# Mutating a nanobody against a Fusarium WD repeat protein

The target is a WD repeat containing protein from Fusarium.

Target sequence: MDIAGVLDVEELEKDGIELIVTTETQKTGWKINKSPATVDDLSILRLQLTKPPVNRIDLRTPLETTVTAKNSRGVRIQDALDAIYKAYKNTPDEDLEEPYLAGFEWDSQESWTELVVHLRTTPASN

Starting nanobody, numbered sequentially: QVQLQESGGGLVQAGGSLRLSCAASGSSFSTYTMGWYRQAPGKLRELVAAISYLGRTTYADSVKGRFTISRDNAKNTVYLQMNSLKAEDTAVYYCNAERRLGGDSEDYWGQGTQVTVSS

In silico complex, binder last:
Amino acid sequence: MDIAGVLDVEELEKDGIELIVTTETQKTGWKINKSPATVDDLSILRLQLTKPPVNRIDLRTPLETTVTAKNSRGVRIQDALDAIYKAYKNTPDEDLEEPYLAGFEWDSQESWTELVVHLRTTPASN
Amino acid sequence: QVQLQESGGGLVQAGGSLRLSCAASGSSFSTYTMGWYRQAPGKLRELVAAISYLGRTTYADSVKGRFTISRDNAKNTVYLQMNSLKAEDTAVYYCNAERRLGGDSEDYWGQGTQVTVSS
């Protein structure tokens, strides 16, 4: 561990450590081409993205590209949304069939260092 | 929400081949694990083949070496190539799209397509 309980994502496989994605990521009400400041509840942005926290995580988007969130004190929900927003901020609403963040998927059989970004057409019930 | 439409089913002789297709709606196809399931009359629905969002495949033991699952993310389509068909392959074949959100599974299903293998 590099800082007080924050894991190096590259060491997860060796140690057999499975990540749990923070459930608040499923209820953000956030459109991915808008600033993360537009989430329904700003207080969730400071939460850690995963349990245990990691210093870095890759995020696979539906565009089949990967963005990276980094934070030596643990990747927060803020950091993940910022990375996604950077990839989508110039995408106009009419080009987004599924504009809302639905959540993230972690599957160690697919990757020990990457989450999948899931989208949906509605903001979901908060 | 994903809508799935199967095609390519029909009647085929034992030893023959058939290719099923499943067209999916939506811009997030590339992030789903896609699968083919089948159900014969009086039997439980069973997994035939699955292909993950990164292309990792799994197969039922009964079809290994005969069936091949593939996906084309540009066309939002998953395929099942079925070779060396046997009478026991007769079933309705269903397309499935699956993802997980914080441990919660979301599954979407097609209407099914009939495959009948005559001897």

All structures and outcomes are computed rather than measured, with each effect judged by comparing predicted interfaces.

## S30Y

The binder's S30, in CDR1, hydrogen bonds to the backbone of target P62 and packs against target E64. With tyrosine here, the variant ranks far lower than the parent sequence, the best design so far. No reliable pose emerges, perhaps because the ring is hard to fit where serine approaches the target backbone.

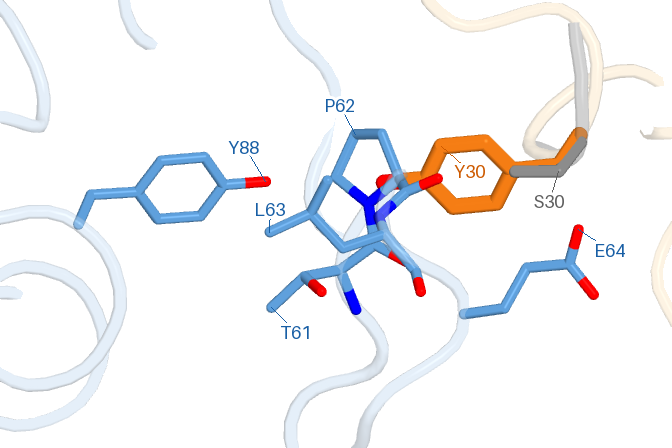
S30Y is shown with the old side chain in gray, the new one in orange and target residues, including P62 and E64, in blue. Each close-up shows one of several predicted models, with close polar atoms joined by dashes; the discussion ignores those that don't recur across predictions.

## Y53F

In CDR2, Y53 rests against target E110 and V116. Phenylalanine keeps its ring and removes only the hydroxyl. The variant ranks much lower, and its placement is uncertain. The hydroxyl may suit the polar surroundings of target E110, but no specific hydrogen bond explains the loss.

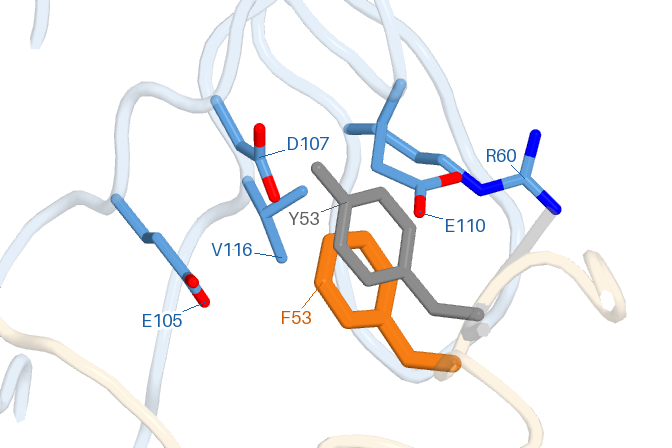
Y53F is drawn among target R60, E105, D107, E110 and V116.

## D104M

D104, in the binder's CDR3, only grazes target Q26. Exchanging its charge for the hydrophobic chain of methionine lowers the ranking sharply.

The methionine finds no lasting contact. Elsewhere, binder R56 moves its hydrogen bond from the side chain of target Q109 to that residue's backbone, and binder L101 gains packing against target F104. These small changes do not readily explain so large a drop.

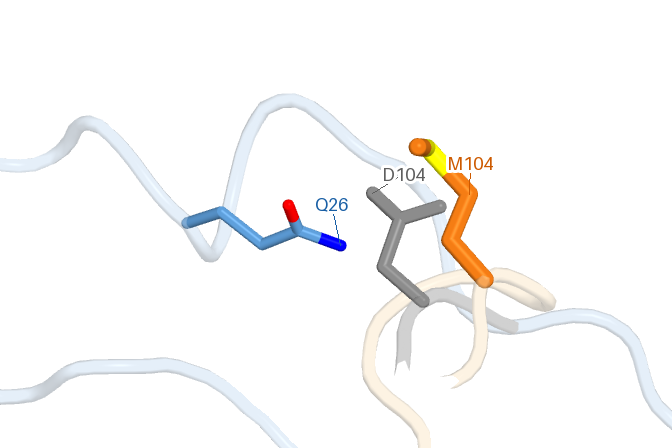
D104M appears beside target Q26.

## S27E

The backbone of CDR1 residue S27 hydrogen bonds to target E97 and E98. The serine also packs against the former and bonds to the latter through its hydroxyl. A glutamate here ranks far below the parent sequence and leaves the pose unresolved. Repulsion from the two target carboxylates is a likely cause, along with the loss of a small hydrogen bond donor.

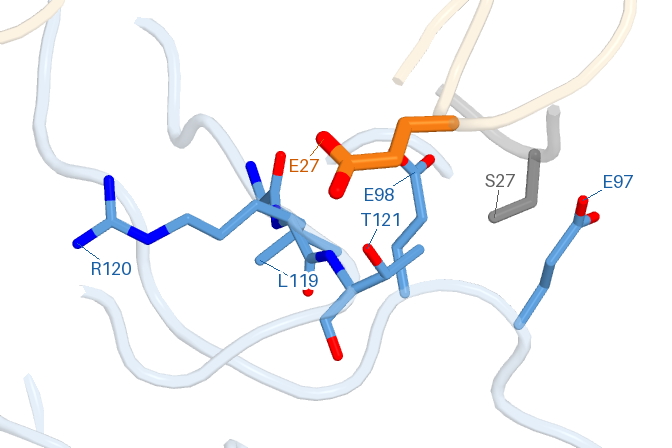
S27E is overlaid on the parent pose near target E97, E98 and R120.

## R56K

R56, in CDR2, forms a salt bridge with target E110 and both packs against and hydrogen bonds to target Q109. Lysine preserves the positive charge. This variant ranks much lower, with no dependable pose. Charge alone seems insufficient, possibly because arginine's broad guanidinium group can engage both neighbors at once.

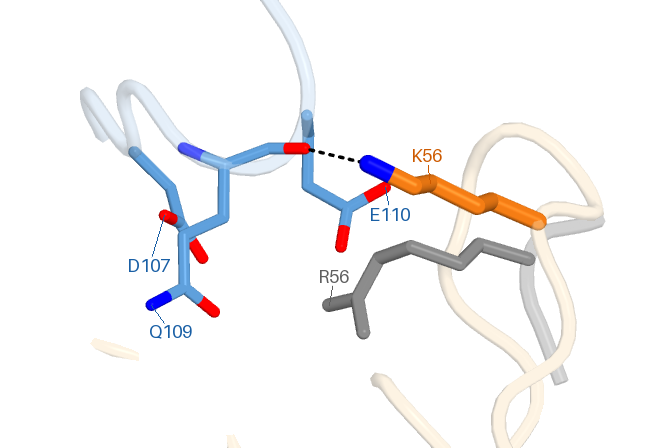
R56K is shown with target D107, Q109 and E110.

## S27L

Leucine replaces the CDR1 serine that bonds to target E97 and E98, adding bulk without charge. The ranking falls steeply, and the binder cannot be placed with confidence. Since a neutral replacement also fares poorly, serine's size or hydroxyl probably matters.

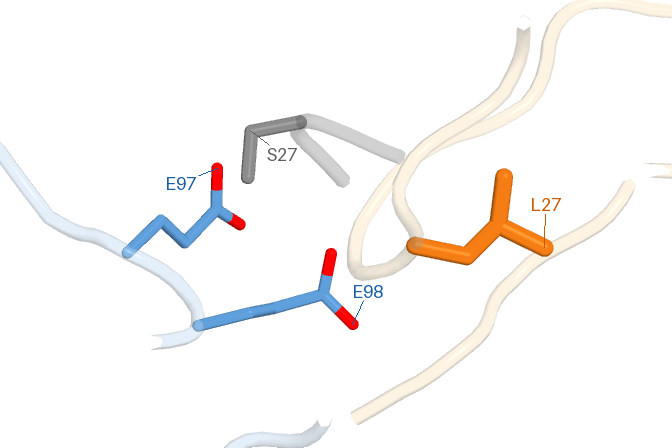
S27L is superimposed on the parent pose beside target E97 and E98.

## L54R

L54, in CDR2, packs against two charged target residues, R60 and E110. With arginine in its place, the variant ranks higher and becomes the parent sequence.

R54 still packs against target E110, and it adds a hydrogen bond to that residue's backbone and a salt bridge to target E114. It also lies near the like charge of target R60. The new polar contacts, which leucine cannot make, appear to outweigh that repulsion.

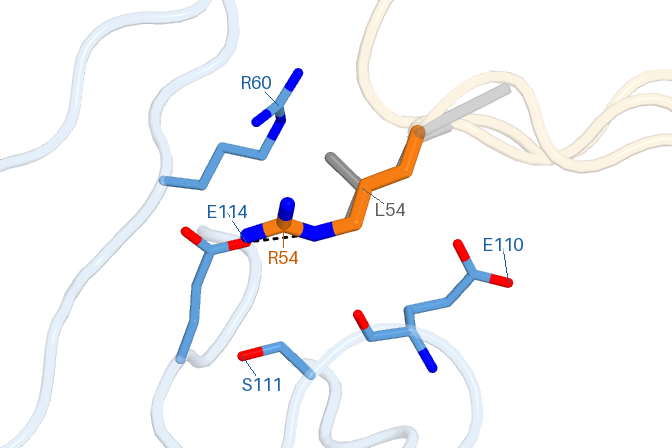
L54R is drawn with target R60, E110, S111 and E114.

## S30Y revisited

With R54 in place, tyrosine again replaces the CDR1 serine that contacts target P62 and E64. The variant ranks lower than the new parent sequence.

This time a pose is available: Y30 hydrogen bonds to target R60 and packs against target R60, P62 and E64. However, the bond to the P62 backbone is gone, as are binder N73's bond to target E64 and binder S27's backbone bond to target E98. The ring seems to gain its contacts at the expense of the surrounding network.

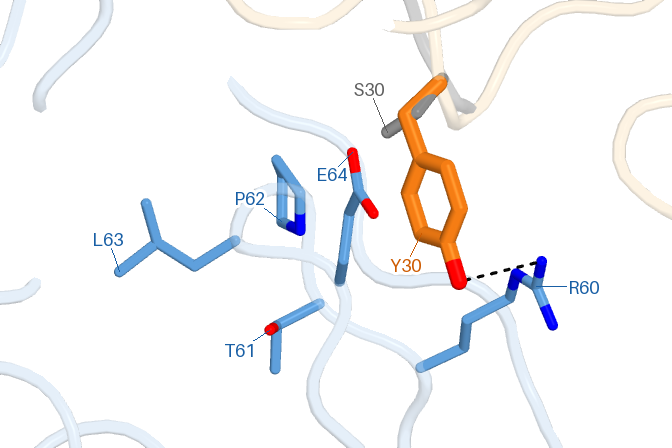
S30Y appears alongside target residues R60 through E64.

## R100Y

R100, in CDR3, lies against target E105 and hydrogen bonds to it through the binder backbone. Mutation to tyrosine puts the variant far lower in the ranking.

The pose shifts, and Y100 packs against target Q26 instead. Binder L101 loses its own packing there, and binder S27 loses its backbone bond to target E98. Arginine may therefore help hold the whole binder in register.

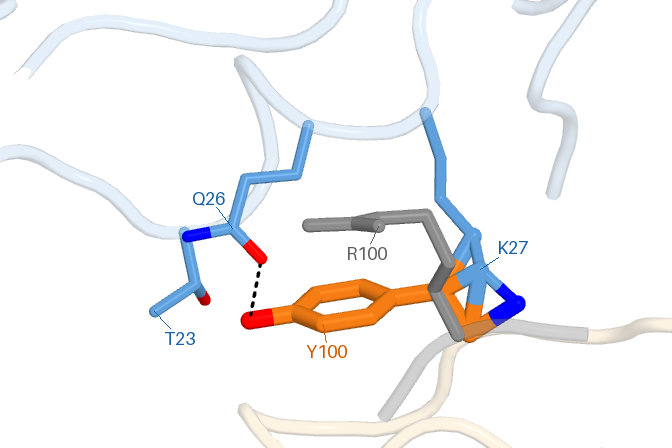
R100Y is shown near target T23, Q26 and K27, with the parent binder laid onto the new pose.

## R100D

Aspartate reverses the charge of the same CDR3 arginine, next to target E105. This variant also ranks much lower. D100 still packs against the glutamate but lacks the backbone hydrogen bond, and the two carboxylates probably repel. Together, the two mutations suggest a preference for a long, positive side chain, even though R100 shows no salt bridge.

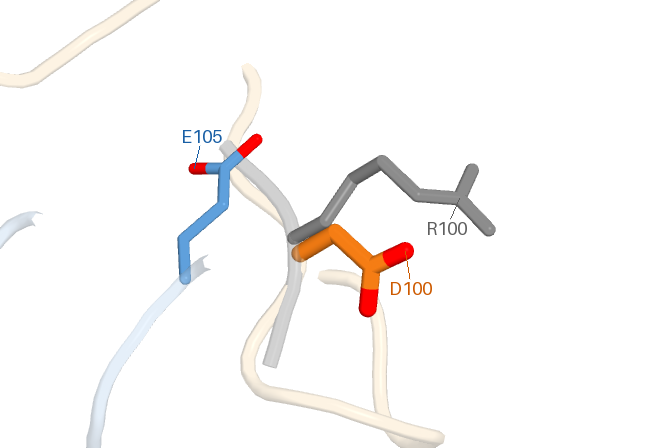
R100D is drawn next to target E105.

## Y53S

Serine keeps a hydroxyl at this CDR2 position but removes the ring that rests on target E110 and V116. The result ranks lower than the parent sequence.

S53 hydrogen bonds to target R60 and binder Q1 gains contact with target R120, while binder S27 loses its backbone bond to target E98. The new contacts apparently cannot replace the ring's packing. Both parts of tyrosine may matter, although Y53F and Y53S come from different parent sequences and cannot be compared directly.

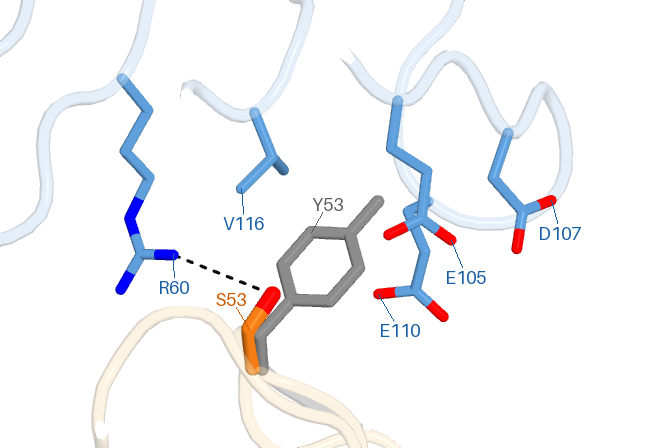
Y53S appears among target R60, E105, D107, E110 and V116.

## L101T

L101, in CDR3, nestles against target Q26, A102, G103 and H118. Threonine is shorter, more polar and branched at the beta carbon. The variant drops far below the parent sequence and has no convincing pose. Threonine probably offers too little nonpolar surface to cover this patch.

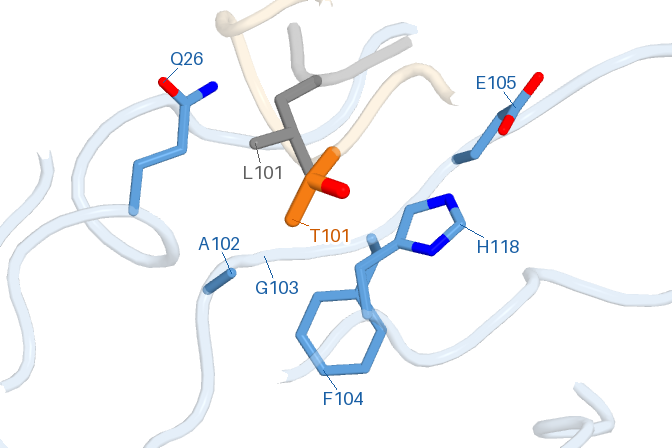
L101T is overlaid on the parent pose near target Q26, A102, G103 and H118.

## R56Y

In the current parent sequence, R56 of CDR2 packs against target Q109 and keeps its salt bridge to target E110. Substituting tyrosine gives a much lower ranking and an uncertain pose. A neutral ring cannot form the salt bridge, and the lysine result suggests that arginine's shape matters as well as its charge.

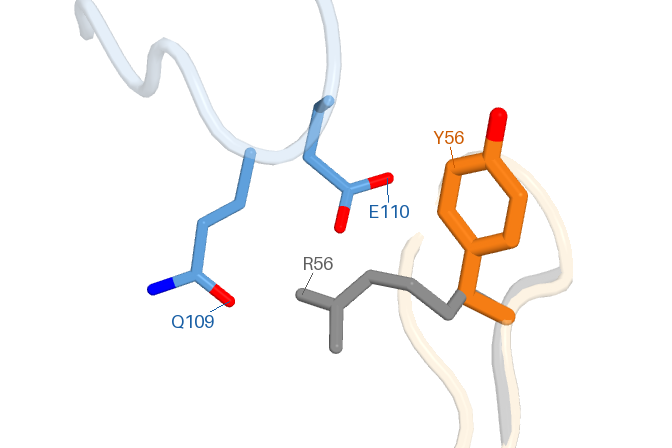
R56Y is superimposed on the parent pose beside target Q109 and E110.

## S27L revisited

Leucine now replaces S27 in the presence of R54, where the CDR1 serine packs against target E97 and bonds to target E98 through both backbone and side chain. The variant ranks lower.

L27 merely brushes the two glutamates. Binder S28 gains packing against target P62, while binder L101 loses contact with target Q26. The missing hydrogen bonds are the likeliest cause, consistent with the earlier mutations here.

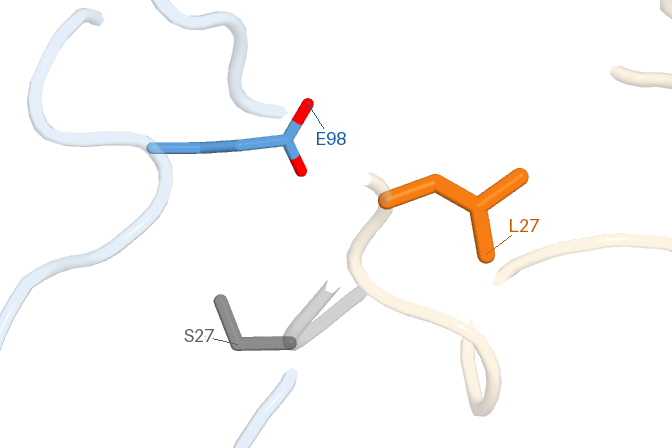
S27L is shown by target E98, with the parent binder laid onto the new pose.

## L101I

Isoleucine replaces the CDR3 leucine that contacts target Q26, A102, G103 and H118, keeping its size and hydrophobicity while moving the branch point. The variant ranks higher, and the mutation is kept.

I101 touches the same target residues, so the contacts alone do not explain the gain. It may fit more snugly or stiffen the loop. Threonine is also beta-branched, which suggests that branching helps only with enough nonpolar bulk.

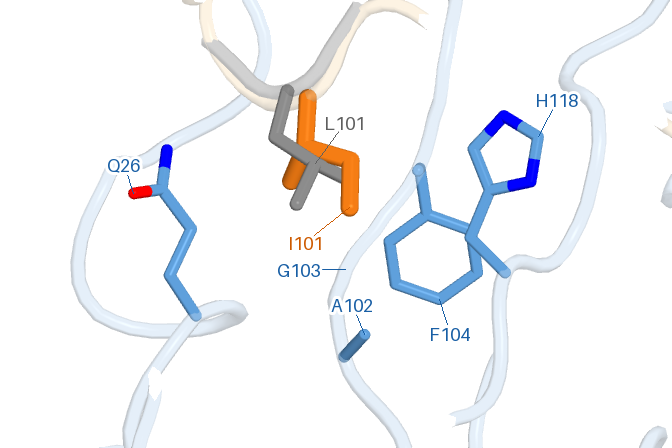
L101I is drawn with target Q26, A102, G103, F104 and H118.

## The resulting design

The best design overall carries L54R and L101I. It ranks higher than the starting nanobody, and its interface is predicted with confidence.

Final sequence: QVQLQESGGGLVQAGGSLRLSCAASGSSFSTYTMGWYRQAPGKLRELVAAISYRGRTTYADSVKGRFTISRDNAKNTVYLQMNSLKAEDTAVYYCNAERRIGGDSEDYWGQGTQVTVSS

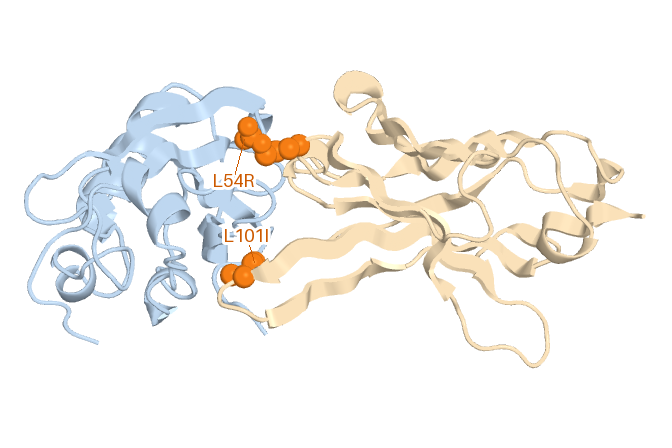
The final complex shows the target in pale blue and the binder in pale orange, with R54 and I101 as orange spheres.

The predictions favor a binder that meets this target's glutamates with hydrogen bond donors and arginines. In CDR1, that means small polar residues: S27 and S28 against target E97 and E98, and S30 against the backbone of target P62. In CDR2, R54 and R56 pair with target E114 and E110, respectively, while Y53 lays its ring against target E110 and V116. In CDR3, the preference is for R100 beside target E105 and a hydrophobic residue at 101, with isoleucine the best of those tried, on the patch around target A102, G103 and H118.

The same predictions argue against bulky replacements at binder positions 27 and 30, negative charge at 27 or 100, an aromatic ring at 56 or 100, and a small polar residue at 53 or 101. Even the conservative Y53F and R56K are disfavored, as is methionine in place of the binder's lightly engaged D104.